# Reshaping a nanobody against bacterial thioredoxin

Our starting design is a nanobody that lays its CDR3 loop along a bacterial thioredoxin.

Target: MATTFTDQNFKEETQTGNVVIDMYADWCGPCKMMAPIYDELAAKHEGKVKMGKLNVDENNQTPEMFGVTGIPTIVFLKDGQPVGQVVGFQSKDALEGKLKEYFGV

Starting nanobody: QVQLVESGGGLVQAGGTLKLSCAASGSKFSDLDAAWYRQAPGKQRELVASIFMDDRTEYADSVKGRFTISKDNAENTLYLRMNSLKPEDTAVYYCKAYRHSPFVVSFYWGQGTQVTVSS

Co-folded model of the target and the binder:
Amino acid sequence: MATTFTDQNFKEETQTGNVVIDMYADWCGPCKMMAPIYDELAAKHEGKVKMGKLNVDENNQTPEMFGVTGIPTIVFLKDGQPVGQVVGFQSKDALEGKLKEYFGV
Amino acid sequence: QVQLVESGGGLVQAGGTLKLSCAASGSKFSDLDAAWYRQAPGKQRELVASIFMDDRTEYADSVKGRFTISKDNAENTLYLRMNSLKPEDTAVYYCKAYRHSPFVVSFYWGQGTQVTVSS
């Protein structure tokens, strides 16, 4: 199960280590299609990558910080620094590839 | 690129009426889901009302019965008619739009328009 990020906890929860943020909304069709894939990967990489989600209808500051204007958007952070970003639905293989590329997992 | 520009804010006495407008360019409101949000000083931005491409509407409980969201496809403009205004309605009001596609939903914000309700 993925961690819940908000505008209030974002900095505290993402300062160190390998972090992934799925920016989504409950009504977003492509987000819903990706959710089971994302949750599976979050469980698989637990302990090595902190994979969480942020609802863009409830949190407007964090998406603006990363220039997000489309969902789903996956942001990859290493030790608090952005290392990559992908926009739109991503297959399991595509997300696994990014996790390996950015974090070596 | 979709751009949204709000207007129609201002100072109004409690019990009064205002009509906010949001003009869109780069897309038509007939192709978008749209909403009004508001943000009072020191508070988080909150949903006020939504209008979907199928013209279904939804309202926050705090404004239901007082506010009406609508759109005019000919003028490509989203509206929020606000009746029976209260000091608690004082906020910056923002227009938001969503464009759906098979793999991504894009969203866009306006710059906001100030509404101040005096008691």

Numbering runs sequentially along each chain, not by an antibody scheme. Binder F103, V105 and F107 form backbone hydrogen bonds with target F89, I71 and T69, respectively. Binder Y98 and H100 lean on target W27, while binder K96 makes a salt bridge with target D57.

Every structure and outcome here is a model's prediction, a presumably reasonable guess rather than a measurement. Each step swaps binder residues in the baseline, our best design so far.

## K28S/S106F/F107L

K28, in CDR1, has no steady contact, S106 grazes target T69 and G70, and F107 rests against target V56 and V68 through I71. Following these swaps, the complex shows improved predicted binding, and this becomes our baseline.

L107 keeps the backbone bond and meets target W27 and I71, while the other positions gain no contacts. Leucine may fit better, but we cannot separate the swaps.

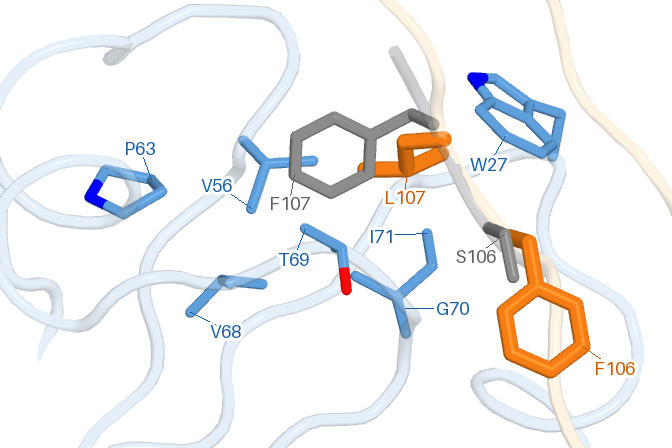
F107L and S106F near target W27, T69 and I71, with old side chains gray, new ones orange and target residues blue. These views use one predicted model apiece and draw its polar contacts as dashes; only those that persist from model to model count as bonds in the text.

## R99E/F103Y

R99 has no lasting contact, and F103 lies against target M33 and F89. In this variant, predicted recognition is intact, and the baseline stays.

Y103 keeps both partners, so the hydroxyl seems tolerated. Binder K96 loses its salt bridge and L107 leaves target W27, at no apparent net cost.

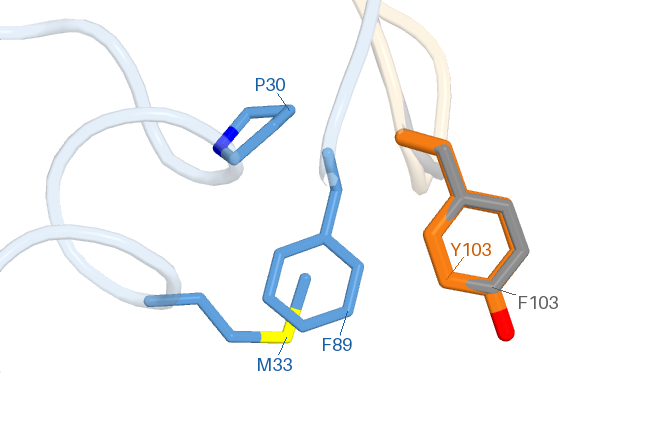
F103Y beside target M33 and F89.

## Y98M/F103L/V105T/L107F

Y98, V105 and L107 all touch target W27, V105 also reaches target C28 and P30, and F103 covers target M33 and F89. The new sequence is predicted to bind about as tightly, so we keep the baseline.

M98 holds target W27. L103 loses target M33, and T105 loses target C28 and P30, but F107 spreads further, perhaps compensating.

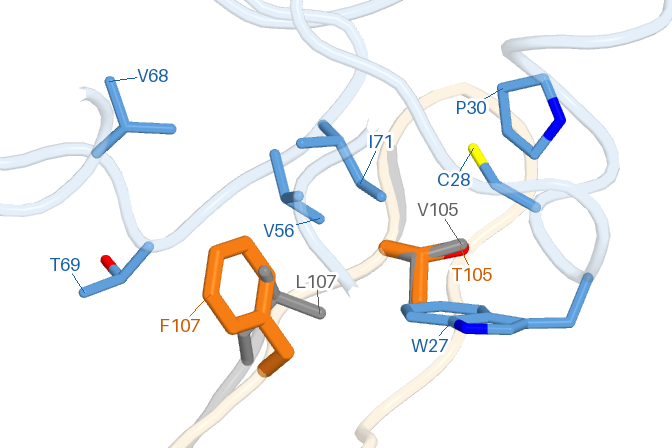
L107F and V105T near target W27, P30 and I71.

## F103R/F106N/L107H

F103 meets target M33 and F89, F106 brushes target T69 and G70, and L107 contacts target W27 and I71. When these swaps enter the baseline, predicted binding is greatly weakened, and we discard them.

R103 and N106 add hydrogen bonds to the target backbone, but R103 loses its packing and H107 leaves target W27 and I71. Polar bonds apparently cannot replace this much hydrophobic contact.

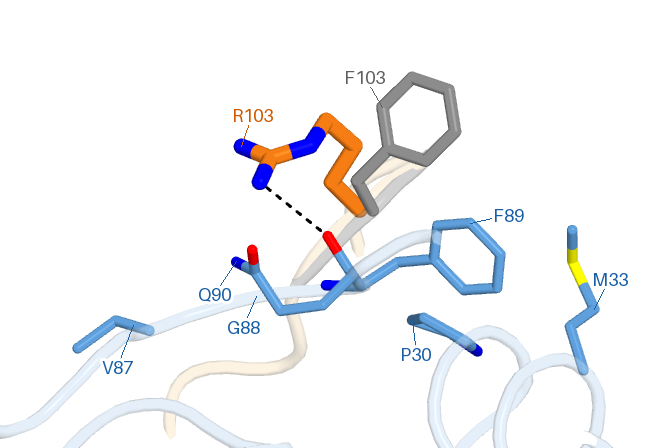
F103R near target M33 and F89.

## K96Y/P102L/V105Y/L107S

K96 pairs with target D57, P102 skims target P30 and M33, and V105 and L107 flank target W27. Per the model, these swaps probably impair recognition severely, and we drop them.

No reliable placement emerges, so we can only speculate: tyrosine may crowd position 105, while serine removes a hydrophobic anchor.

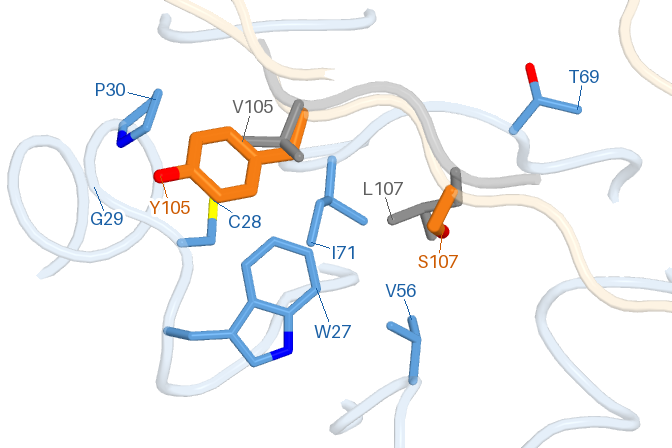
V105Y and L107S near target W27, P30 and I71.

## P102I/F103M/V104D/V105Y

This stretch runs along target P30, M33 and F89, with V104 against target G70, I71 and G88 and V105 against target W27. The combination is predicted to be highly unfavorable for binding, and the baseline stands.

Again the model cannot settle on an arrangement. V105Y is the shared suspect, though burying an aspartate at 104 could also be costly.

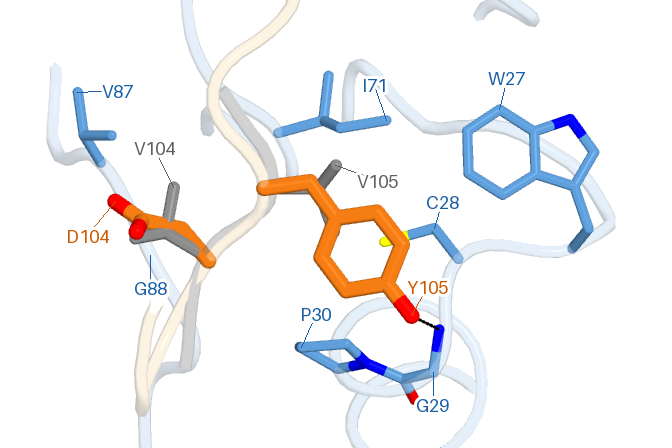
V105Y and V104D near target W27, I71 and G88.

## K96L/Y98D/F103R/V104T

K96 pairs with target D57, Y98 touches target W27, F103 target M33 and F89, and V104 target G70, I71 and G88. Following these swaps, the complex shows essentially unchanged predicted binding, and none is adopted.

The salt bridge goes, but D98 still meets target W27, R103 lies along target F89, and the valine-shaped T104 retains both glycines. New framework contacts, from binder Q44 and R45 to target V56 through E58, may offset the losses. Arginine at 103 can evidently be accommodated.

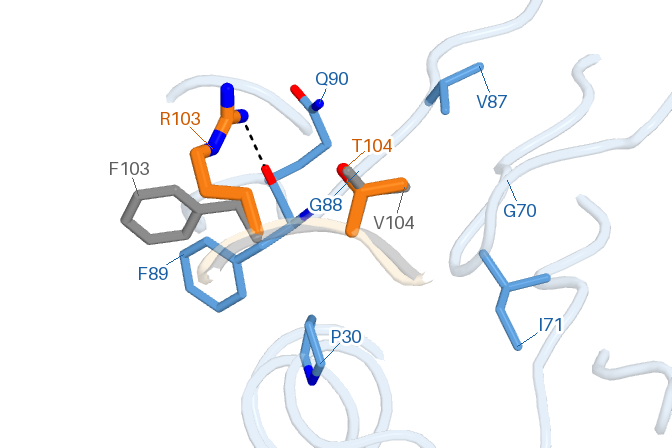
F103R and V104T near target G70, G88 and F89.

## F103Y/V104E

F103 sits against target M33 and F89, and V104 against target G70, I71 and G88. In this variant, predicted recognition is poorer, so we pass on it.

Y103 loses target M33, E104 trades target I71 for V87, and binder Y37 loses a hydrogen bond to target D57. Since F103Y was tolerated earlier, the likelier problem is a charge in this snug, nonpolar spot.

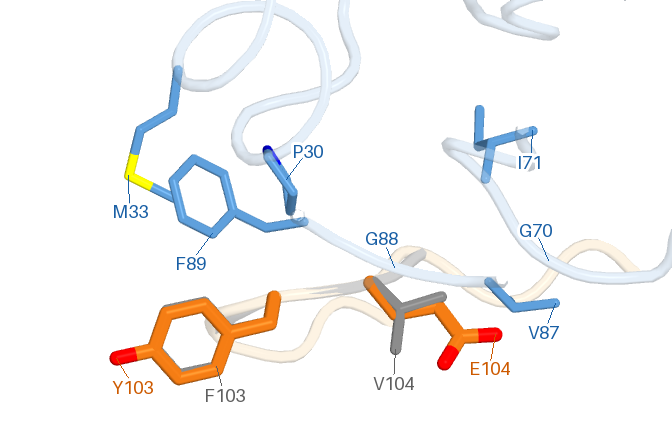
V104E and F103Y near target I71, V87 and F89.

## F106W/L107F

F106 only brushes target T69 and G70, while L107 touches target W27 and I71. This sequence is predicted to bind with similar tightness, leaving the baseline in place.

W106 settles onto target T69, G70 and V87, and F107 exchanges target W27 for a broader patch. More contact need not mean a better design.

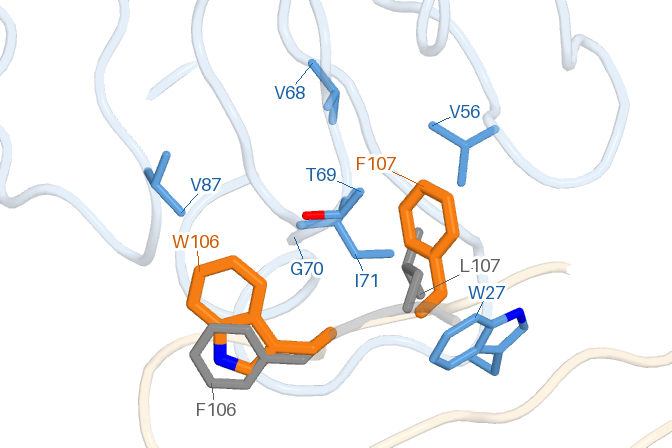
L107F and F106W near target V56, T69 and V87.

## A34L/M53R/Y98D/R99E

A34 in CDR1, M53 in CDR2 and R99 make no steady contact, while Y98 leans on target W27. When these swaps are introduced, predicted binding is improved, and we carry them all forward.

D98 keeps target W27 and the others remain off the interface. Binder Y37 loses its bond to target D57, and V104 slips off target I71. The contacts don't explain the gain.

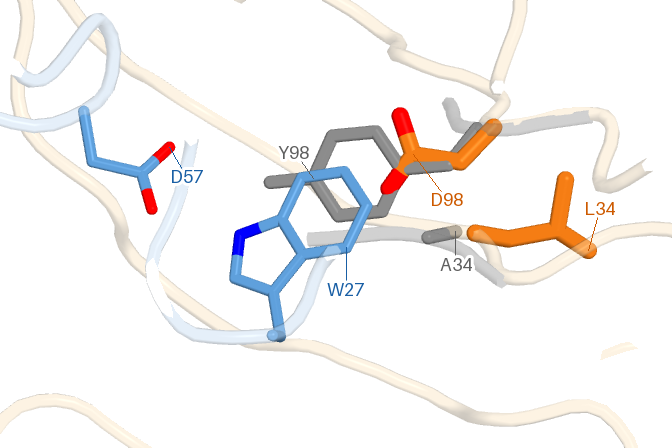
Y98D and A34L, with target W27 and D57.

## D98S/L107F

Both D98 and L107 touch target W27, and L107 also meets target I71. Per the model, this pair probably impairs recognition, so the baseline holds.

S98 stays on target W27, F107 broadens its reach, and binder Y37 and R45 bond to target D57. Those gains don't account for a loss. L107F appeared in neutral steps before, which tentatively points to D98S.

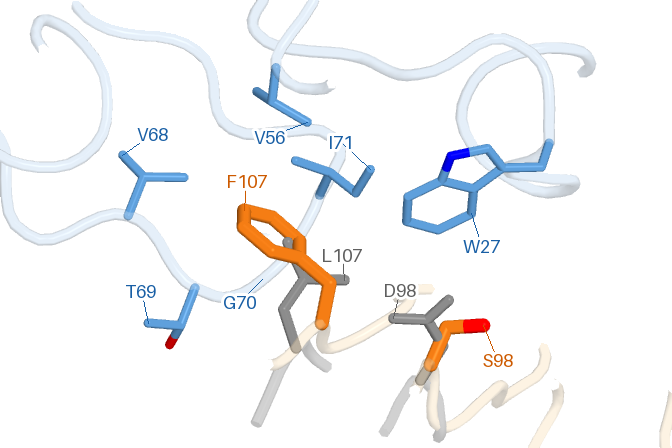
L107F and D98S near target W27, V56 and I71.

## F29V/S101T

F29, in CDR1, has no stable contact, and S101 just grazes target P30. These swaps are predicted to be favorable for binding, and both join the baseline.

The contacts hardly change. Either swap might help shape the loops, but that is conjecture.

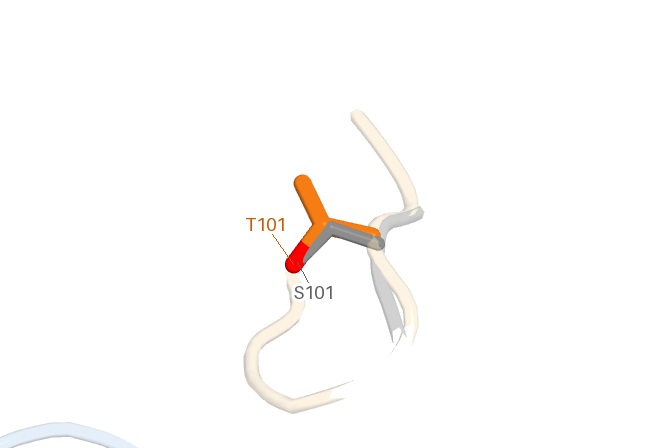
S101T, with no target residue close enough to draw.

## P102W/L107V

P102 skims target P30 and M33, and L107 rests on target W27 and I71. Following these swaps, the complex shows impaired predicted binding, and we set them aside.

W102 makes only glancing contact, and V107 keeps its backbone bond but loses its packing. Binder F103 also stops resting on target F89, and R45 leaves target N60. Valine may be too short, or tryptophan may disturb the loop.

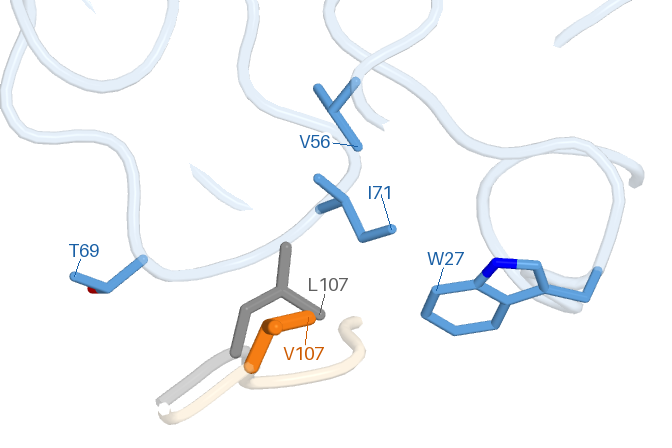
L107V near target W27 and I71.

## V104P/V105Y

V104 lies over target G70 and G88, and V105 meets target W27 and P30. In this variant, predicted recognition is far poorer, and the baseline remains.

As with every V105Y variant, the model finds no dependable way to dock it. Crowding is plausible, though proline could also distort the backbone.

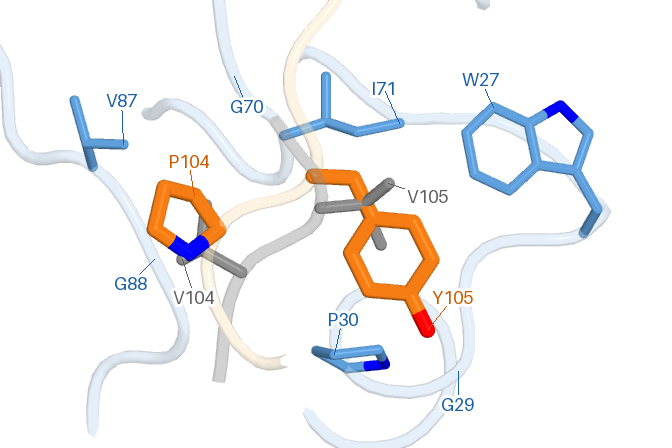
V105Y and V104P near target W27, P30 and G88.

## F103Y/V105A/L107I

F103 contacts target M33 and F89, V105 target W27 and P30, and L107 target W27 and I71. This sequence is predicted to bind more loosely, so we leave it.

I107 keeps leucine's partners, but Y103 loses target M33 and A105 loses target P30. Binder K96 regains its salt bridge while R45 leaves target N60. Alanine may underfill its site.

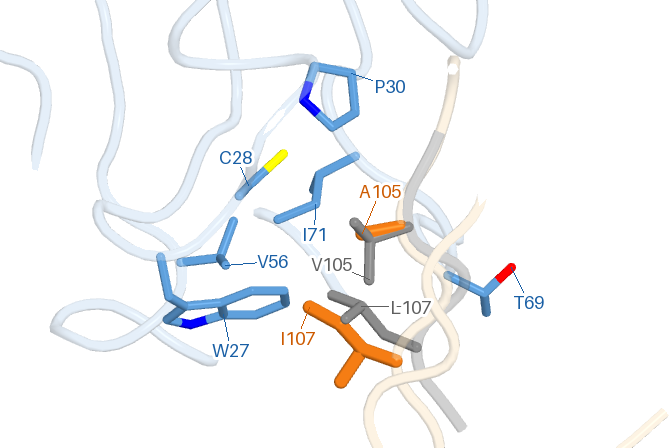
V105A and L107I near target W27, P30 and I71.

## P102E/F103W/V104R/V105I

P102 grazes target P30 and M33, F103 meets target M33 and F89, V104 covers target G70 and G88, and V105 touches target W27 and P30. When these swaps are introduced, predicted binding is sharply weakened, and we reject them.

W103 and I105 preserve their contacts, and E102 remains peripheral. R104 abandons both glycines for target V87, making this long, charged residue the leading suspect.

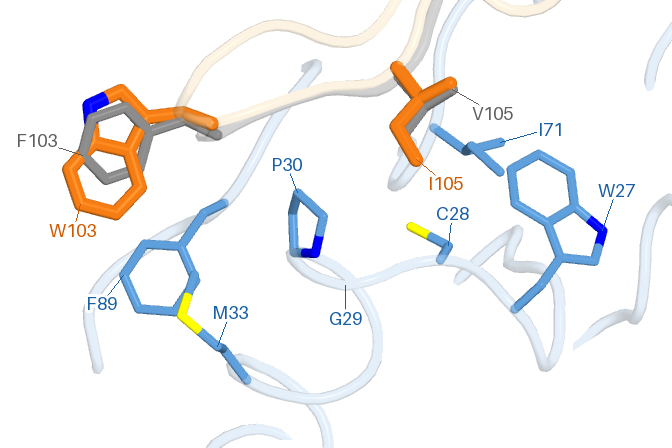
V105I and F103W near target W27, P30 and F89.

## What this target wants

Our best design carries K28S/F29V/A34L/M53R/Y98D/R99E/S101T/S106F/F107L. Its interface is confidently modelled, and its predicted binding is far better than the start's.

Final nanobody: QVQLVESGGGLVQAGGTLKLSCAASGSSVSDLDLAWYRQAPGKQRELVASIFRDDRTEYADSVKGRFTISKDNAENTLYLRMNSLKPEDTAVYYCKADEHTPFVVFLYWGQGTQVTVSS

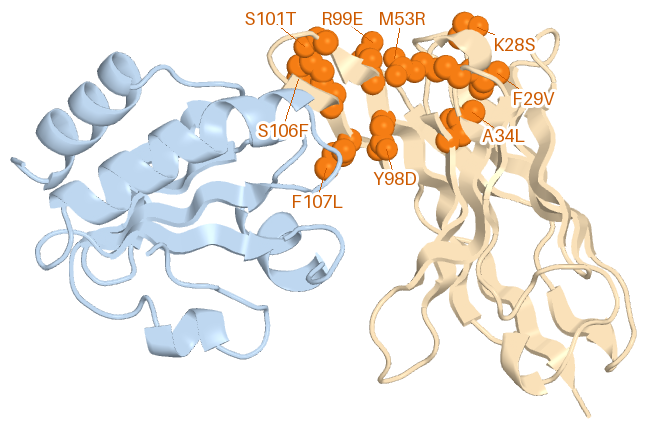
The final complex, with the target pale blue, the binder pale orange and changed side chains as orange spheres.

The predictions favor a CDR3 whose positions 103, 105 and 107 bond to the target backbone at F89, I71 and T69. Around target W27, the best design places D98 and H100, with framework R45 against target N60. The salt bridge to target D57 looks dispensable.

Position 103 suits phenylalanine against target M33 and F89, but tolerates variety. Positions 104 and 105 favor compact, branched side chains, valine or perhaps threonine. Position 107 favors leucine, with phenylalanine sometimes comparable.

Although no swap was tested alone, the predictions argue against charge or proline at 104, tyrosine or alanine at 105, and small or polar residues at 107.